Engineer: The target is a YopX protein domain-containing protein: MEFKIWDNANKIMYHNAELIDDDKWNFGRLHHNIHCTTCVTVGKVDKNNNNIFTFDMLEIDGLMFYVDEIIDGVANIRGLNANIVESLANFDSKDIKIIGSYLELE

The starting binder is a nanobody: QVQLQESGGGLVQAGGSLRLSCAASERSDLILAVGWFRQGPGKEREFAAAISTIRDSTYYADSVKGRFTISRDNDKNTVYLQMNSLKPDDTAVYYCAAGQVLRLRDLPDINRVDYWGQGTQVTVSS

Modelled complex:
């Protein structure tokens, strides 16, 4: 399973975090670090065939969402500016654009 | 399509103040940052300040930090640049800029700007 890990203390997104294994960091140390948030694939791709992760920011039909939790095998998305919750499964991959990660929003 | 219109430029004595406004023609969920760039005579366009449309956080170029303040009025789709303690070196065309950037420190990259205003002239005389 592919993972991303956001290190909020250093403002670094570690990609392919499952493969990290060096003198300072490995997946376990990053995953359990109190400053880090682990993002997981949701089993769906965007219009550019990139894997969608939890906490990704998505543009869909001129609106902005972020990916929250996976419930019963389905990821929910939440409106950035509105109190809207939708199932990501309701949207076609060709209509979804990954903008980045909600965790990087400043 | 969003259009940005600057106003508030003009001629001012050194040490004076001006307040620039940038009005957006419509609200857009896709605009995550708004800011100001400036271009002095014979110089490249350079970043001055930015504000998040989501979190109201701000980011400033070192050359204006402490003298300029960026703010916004969400009800009017308007961003302001309060410029105090103006110097002749602040003379420039000031451009409103908007983009879909998550981190404000990325807006200074001119390639990250999605919408530009037409500019307003600020002239600071000694």
């Amino acid at each position: 399973m592919e993972f991303k890990i956001w290190d909020n203390a250093n403002k670094i997104m570690y990609h392919n975090a499952e493969l990290i294994d060096d003198d300072k960091w490995n997946f376990g140390r990053l995953h359990h670090n109190i400053h880090c948030t682990t993002c997981v694939t949701v089993g769906k791709v965007d219009k550019n065939n990139n894997n969608i992760f939890t906490f990704d920011m998505l543009e869909i039909d001129g609106l902005m969402f972020y990916v929250d939790e996976i419930i019963d095998g389905v990821a929910n998305i939440r409106g950035l500016n509105a109190n809207i919750v939708e199932s990501l499964a309701n949207f076609d991959s060709k209509d979804i654009k990954i903008i980045g990660s909600y965790l990087e929003l400043e | 399509q969003v259009q940005l219109q600057e106003s508030g430029g003009g001629l001012v004595q050194a040490g004076g103040s001006l307040r620039l406004s940038c009005a957006a023609s419509e609200r857009s969920d896709l605009i995550l940052a708004v800011g100001w760039f400036r271009q002095g005579p014979g110089k490249e366009r350079e970043f001055a300040a930015a504000i998040s449309t989501i979190r109201d956080s701000t980011y400033y170029a070192d050359s204006v930090k402490g003298r300029f303040t960026i703010s916004r009025d969400n009800d009017k789709n308007t961003v302001y640049l309060q410029m105090n303690s103006l110097k002749p070196d602040d003379t420039a065309v000031y451009y409103c800029a908007a983009g879909q950037v998550l981190r404000l420190r990325d807006l200074p990259d001119i390639n990250r700007v999605d919408y530009w205003g037409q500019g307003t002239q600020v002239t600071v005389s000694s």

How does it sit?

Analyst: Numbering runs sequentially along each chain, without an antibody scheme. In the binder's CDR1, D29 and L30 lie against the target's E59 and G62 to M64. In CDR2, I54 meets the target's L80 and L105, while R55 and S57 reach its final residue, E106. CDR3 covers the target's M57, I99, G100 and L105, and binds E106 through backbone hydrogen bonds and a salt bridge from R105. All structures and binding effects here are model predictions, and experiments might show otherwise.

Engineer: The best design so far is the template for each round. The first combines D29G and I54F. The binder's D29 touches the target's L63 and M64 and hydrogen-bonds to N81 and the M64 backbone, while I54 rests on L80 and L105. Verdict?

Analyst: Detrimental, by prediction, and the variant has no reliable placement. Glycine cannot make aspartate's side-chain bonds, and phenylalanine may crowd the leucines, but the effects cannot be separated.

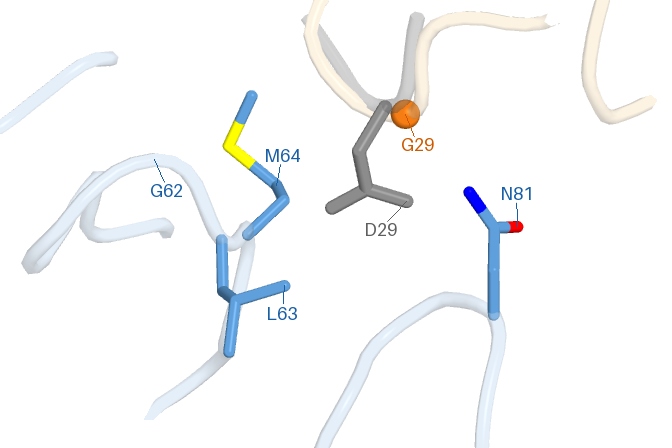
D29G beside target G62, L63, M64 and N81, with the old side chain gray, the new one orange and target residues blue. Dashes in these pictures mark polar contacts in a single prediction; the text counts only contacts that most of the models share.

Engineer: Does D29F with R55W strengthen binding? Besides D29's hydrogen bonds, this involves R55, which leans on the target's L105 and E106.

Analyst: No, predicted binding gets much weaker, with no dependable binding mode. Both replacements put bulky rings where charged groups were, and either could be responsible.

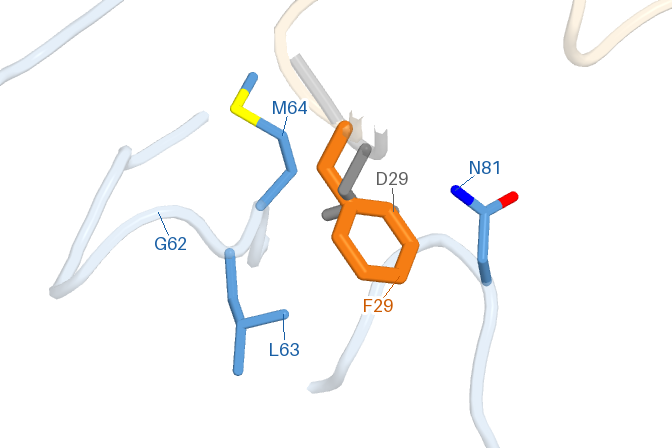
D29F laid onto the template's pose, near target G62, L63, M64 and N81.

Engineer: Would D29H with I54R be preferred over the template? Again, these positions face the target's M64 and N81, and its L80 and L105.

Analyst: No, the template is expected to bind far better. The variant's position is uncertain. Histidine may miss aspartate's bonding geometry, or arginine's charge may sit poorly against leucines.

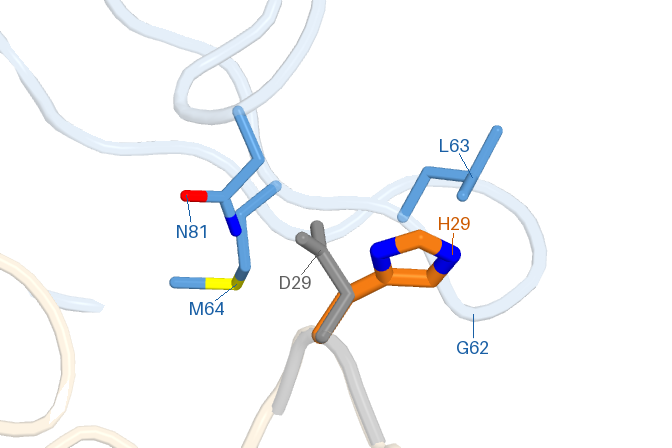
D29H overlaid on the template's pose, with target G62, L63, M64 and N81.

Engineer: Verdict on R55P alone, at the arginine beside the target's L105 and E106?

Analyst: Strongly detrimental in the prediction, with no trustworthy pose. Proline removes a long, positive side chain near the target's acidic end and may also distort CDR2.

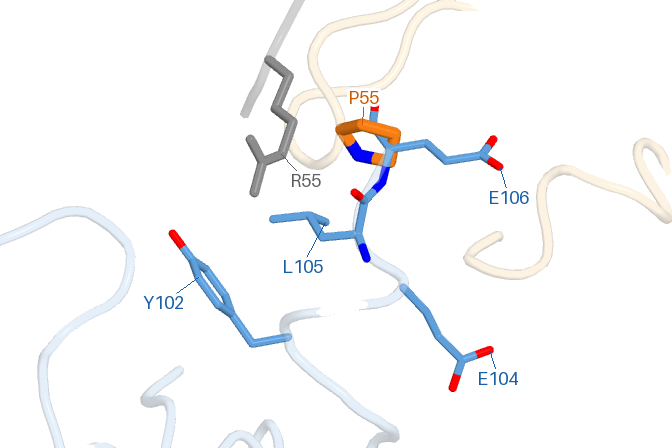
R55P set onto the template's pose, near target Y102, E104, L105 and E106.

Engineer: Does D109N strengthen binding? This CDR3 aspartate has no lasting contact with the target.

Analyst: No, predicted binding stays about the same, and the template stands. Asparagine makes no stable contact either, so the charge here seems to matter little.

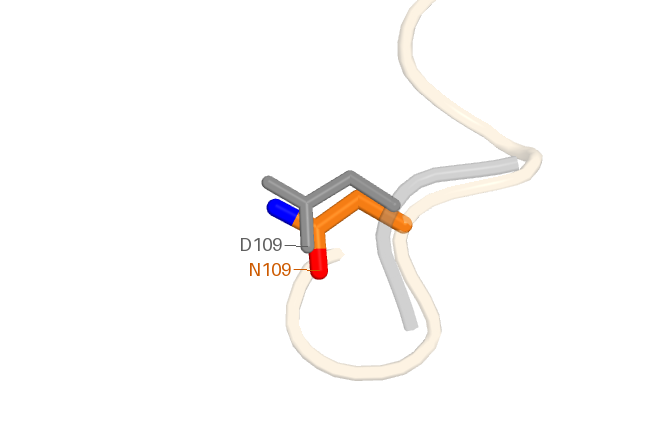
D109N, with no target residue close enough to draw.

Engineer: Would V34M with Q100R be preferred? The binder's V34 has no regular target partner, and its Q100 touches the target's I99.

Analyst: No, the template is predicted to bind far better, and the variant cannot be placed reliably. Methionine might disturb the nanobody's own packing, or arginine might fit badly beside I99.

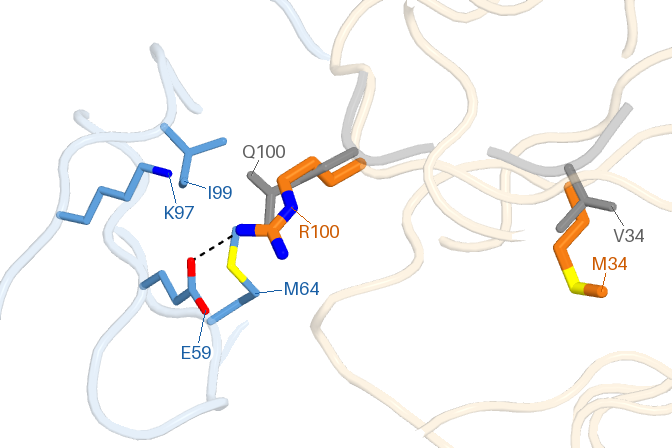
Q100R and V34M, with target E59, M64, K97 and I99.

Engineer: Verdict on P108S? That CDR3 proline makes no persistent contact with the target.

Analyst: Beneficial, by prediction, so P108S enters the template. Serine also stays off the target, and the contacts don't explain the gain. Removing proline's constraint may let CDR3 settle more comfortably.

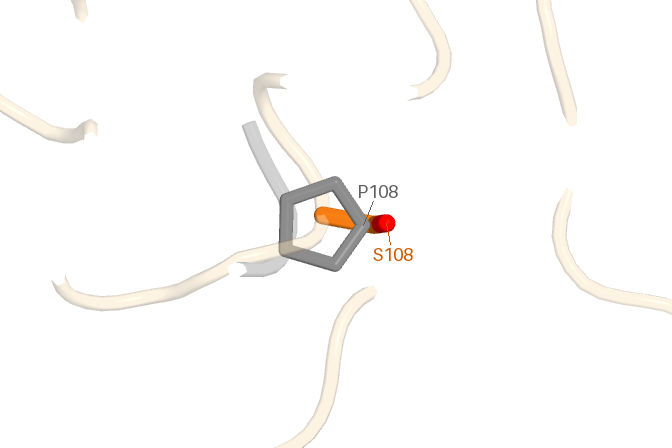
P108S, with no target residue near enough to show.

Engineer: Does L30G strengthen binding? The binder's leucine lies against the target's E59 and G62.

Analyst: No, computed binding gets much weaker, and no clear pose emerges. Glycine probably leaves that surface uncovered and loosens CDR1.

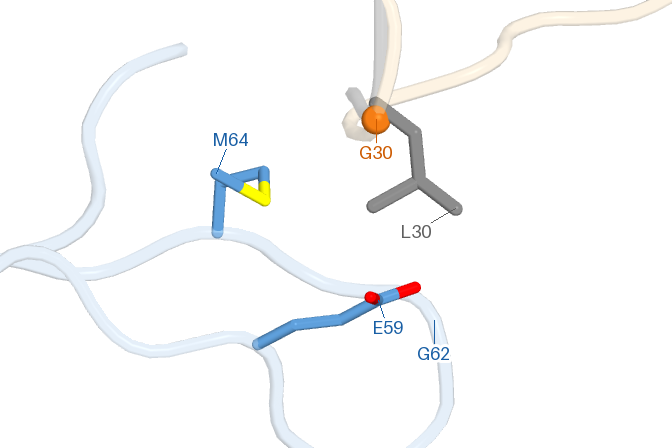
L30G near target E59, G62 and M64.

Engineer: Would L102E be preferred? The binder's L102 nestles among the target's M57, G100, E104 and L105, and their neighbor E106 forms a backbone-to-backbone hydrogen bond with it.

Analyst: No, the template is expected to bind far better. The variant lacks a convincing placement. Glutamate would bring negative charge into a largely nonpolar spot bordered by acids, which is probably costly.

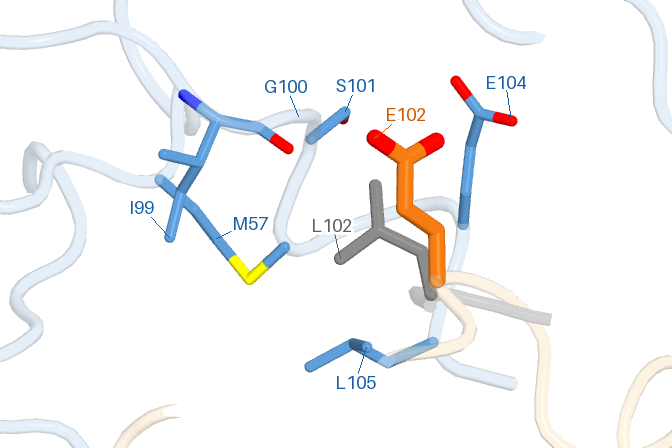
L102E among target M57, I99, G100, S101, E104 and L105.

Engineer: Verdict on D29W with R103K? D29 still bonds to the target's N81 and M64 backbone. In this template, the binder's R103 touches W6 and E106 and forms a salt bridge with E104.

Analyst: Strongly detrimental, as predicted. Tryptophan touches L63 and N81 but loses the hydrogen bonds. Lysine keeps only the E106 contact, so retaining the charge does not preserve the salt bridge. Either loss could account for the decline.

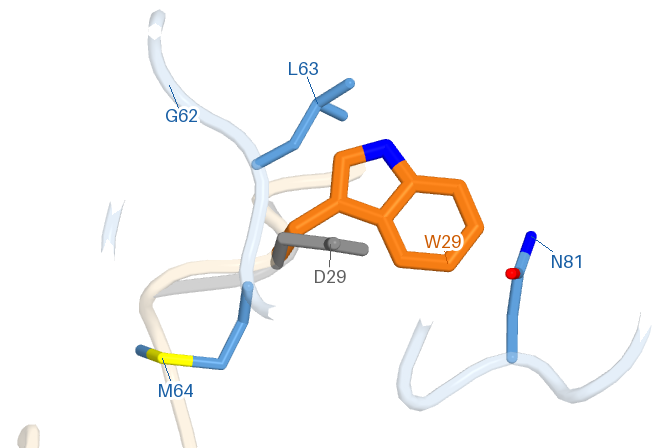
D29W beside target G62, L63, M64 and N81.

Engineer: Does I54V strengthen binding? The isoleucine sits on the target's L80 and L105.

Analyst: Yes, it strengthens predicted binding and joins P108S in the template. Valine keeps both leucine contacts, although the binder's S57 loses its hydrogen bond to the E106 backbone. A slightly smaller nonpolar side chain may simply fit better.

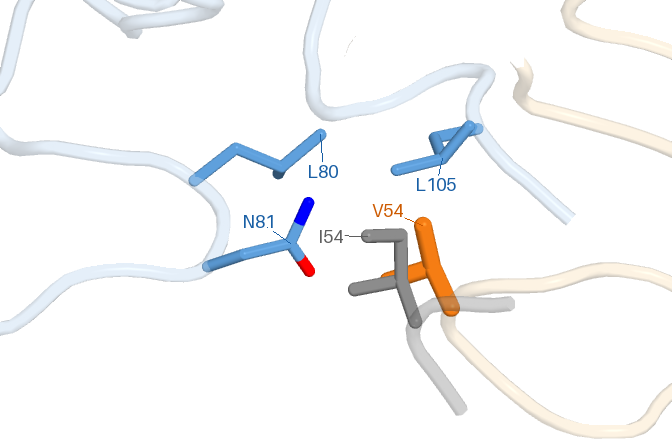
I54V with target L80, N81 and L105.

Engineer: Would D29E be preferred? The aspartate touches the target's L63 and M64 and bonds to N81 and the M64 backbone.

Analyst: No; neither is predicted to bind better, so D29 stays. Glutamate retains the L63 contact and the M64 backbone bond but loses the N81 bond. Meanwhile, the binder's Q100 gains a hydrogen bond to the target's E59, and L102 reaches I99. These gains may offset the loss, with the longer acid still doing part of aspartate's job.

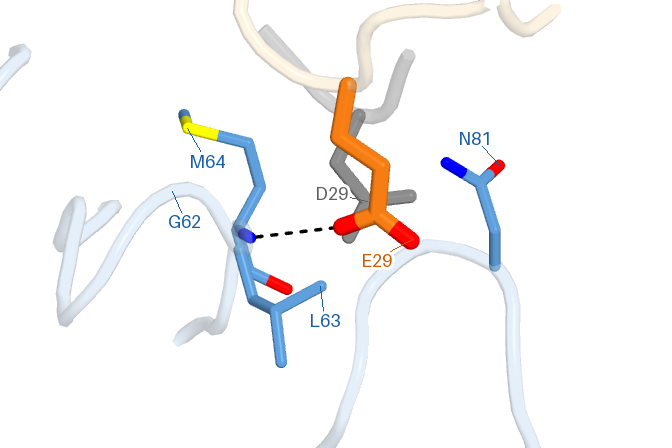
D29E near target G62, L63, M64 and N81.

Engineer: Verdict on S28D with S52G? The binder's S28 has no consistent target contact, while S52 now hydrogen-bonds to the target's E106 backbone.

Analyst: Beneficial in the prediction, and both are carried forward. D28 stays off the target, and G52 only grazes E106. The binder's L30 gains contact with L63, while R55 stops resting against E106. The loops may be seating differently, but neither replacement can take the credit alone.

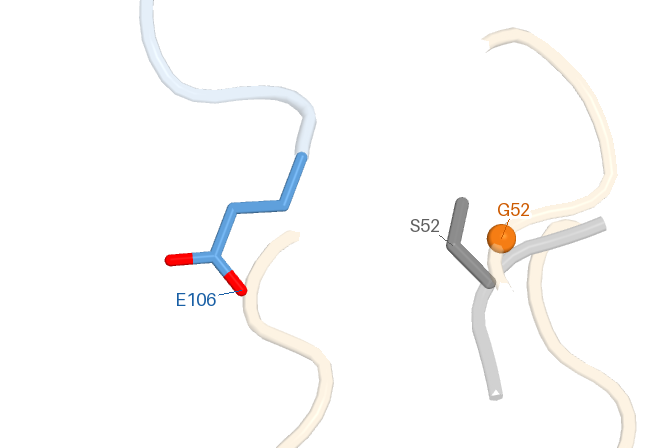
S52G beside target E106.

Engineer: Does G52D with V54T strengthen binding? The glycine just brushes the target's E106, and the valine meets L80 and L105.

Analyst: No, modelled binding gets much weaker, and the pose becomes uncertain. Aspartate could repel E106, while threonine brings a hydroxyl to a nonpolar patch. Either or both may matter.

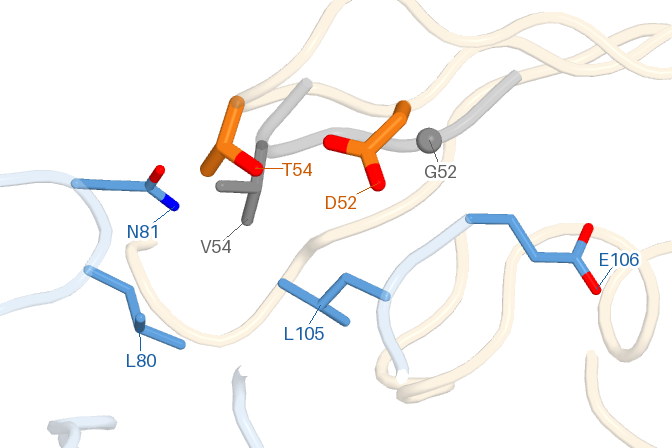
V54T and G52D with target L80, N81, L105 and E106.

Engineer: Would R55N be preferred? In the present template, R55 hydrogen-bonds to the backbone of the target's L105.

Analyst: No, the template is expected to bind far better. Asparagine bonds to the E106 backbone instead, while the binder's L30 loses L63 and S57 loses E106. The shorter, neutral side chain may shift how the whole binder sits.

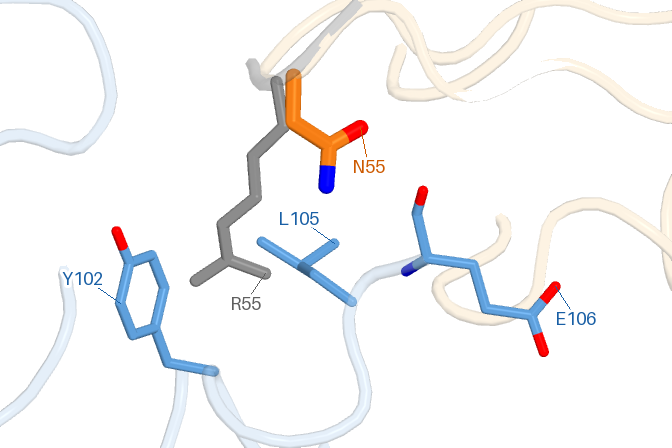
R55N near target Y102, L105 and E106.

Engineer: Verdict on R55S, at that same partner of the L105 backbone?

Analyst: Strongly detrimental, by prediction, with no settled pose. Together with proline and asparagine, this suggests that the position needs arginine's reach, its charge or both.

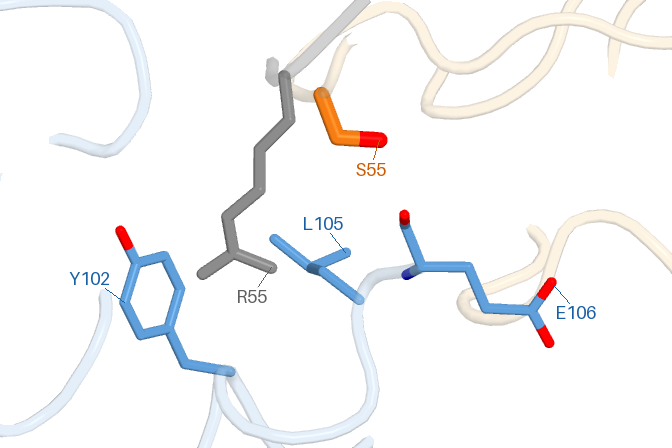
R55S with target Y102, L105 and E106.

Engineer: Does V54Y strengthen binding? Here valine covers the target's L80 and L105.

Analyst: No, predicted binding gets weaker. Tyrosine still touches both leucines, so the contacts alone don't explain it. Since valine also outdoes isoleucine, extra bulk seems unwelcome here.

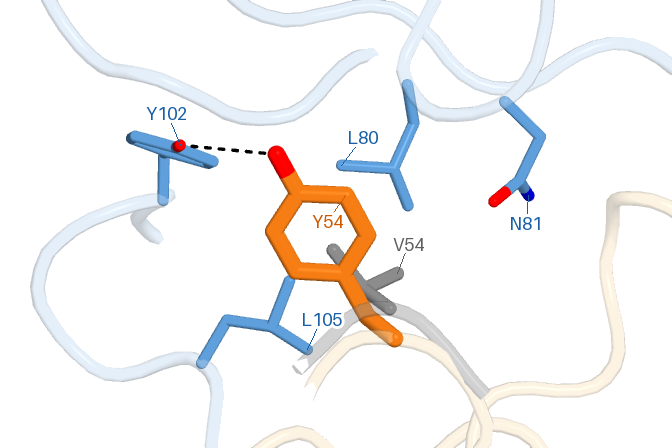
V54Y beside target L80, N81, Y102 and L105.

Engineer: Would L30D be preferred? The leucine now lies along the target's E59, G62 and L63.

Analyst: No, the template is predicted to bind far better. Aspartate gives up those packing contacts and puts a negative charge near E59, and the binder's Q100 loses contact with M64. As with glycine, lost nonpolar cover is a likely cause, here compounded by repulsion.

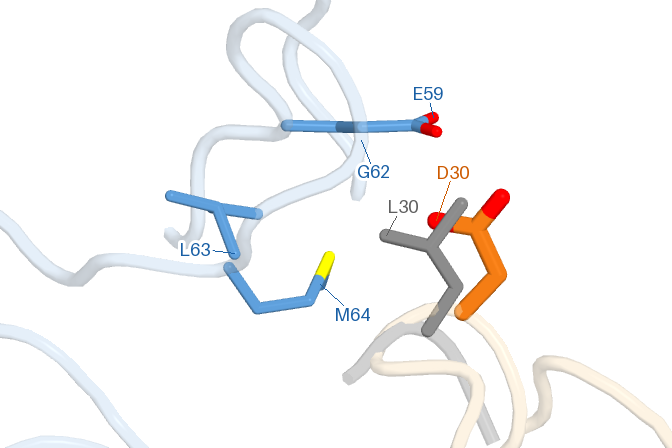
L30D near target E59, G62, L63 and M64.

Engineer: Verdict on L32P? This CDR1 leucine rests against the target's M57.

Analyst: Strongly detrimental in the prediction, leaving no credible placement. Proline may both lose the nonpolar contact with methionine and bend the loop.

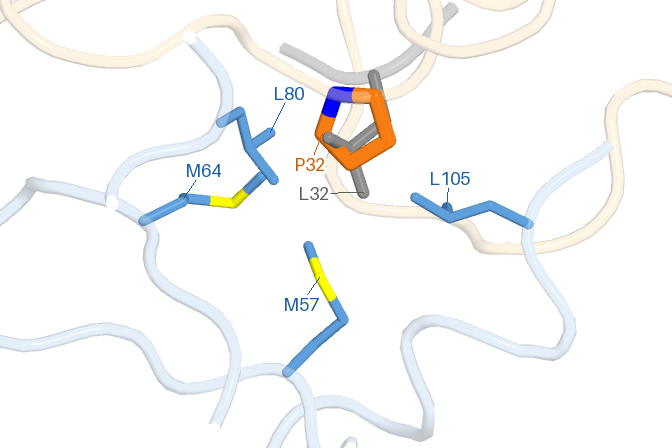
L32P with target M57, M64, L80 and L105.

Engineer: Which design is best overall?

Analyst: The template carrying S28D, S52G, I54V and P108S. It is predicted to bind far better than the start, with a confidently modelled interface.

Its sequence is: QVQLQESGGGLVQAGGSLRLSCAASERDDLILAVGWFRQGPGKEREFAAAIGTVRDSTYYADSVKGRFTISRDNDKNTVYLQMNSLKPDDTAVYYCAAGQVLRLRDLSDINRVDYWGQGTQVTVSS

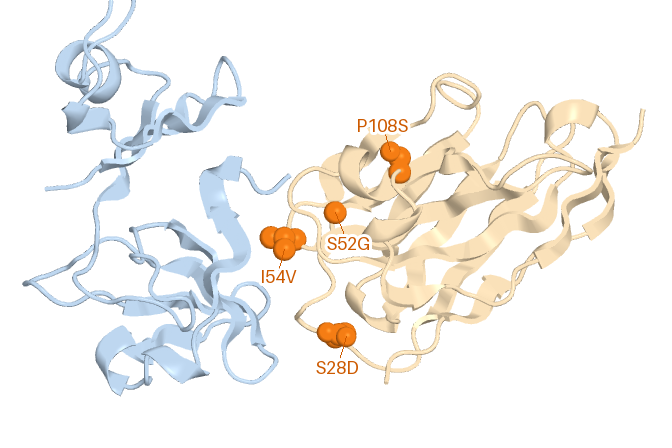
The final complex, with the target pale blue, the binder pale orange and side chains that differ from the start as orange spheres.

Engineer: What does this target want from a binder?

Analyst: The predictions favor nonpolar cover in several places: the binder's L30 on the target's E59, G62 and L63, L32 on M57, L102 on M57, G100 and L105, and a compact valine at 54 on L80 and L105. They favor an acid at binder position 29, bonding to the M64 backbone, and arginine at 55, reaching the L105 backbone. The binder's L102 and L104 hold the target's E106 through backbone hydrogen bonds. Q100 and R103 also line the interface, though their replacements are tested only in pairs.

Away from the interface, the predictions favor serine over proline at 108, and they support D28 and G52 as a pair. They argue against acids at 30 or 102, where target glutamates are close, and against glycine at 30, tyrosine at 54, short side chains at 55, and proline at 32 or 55.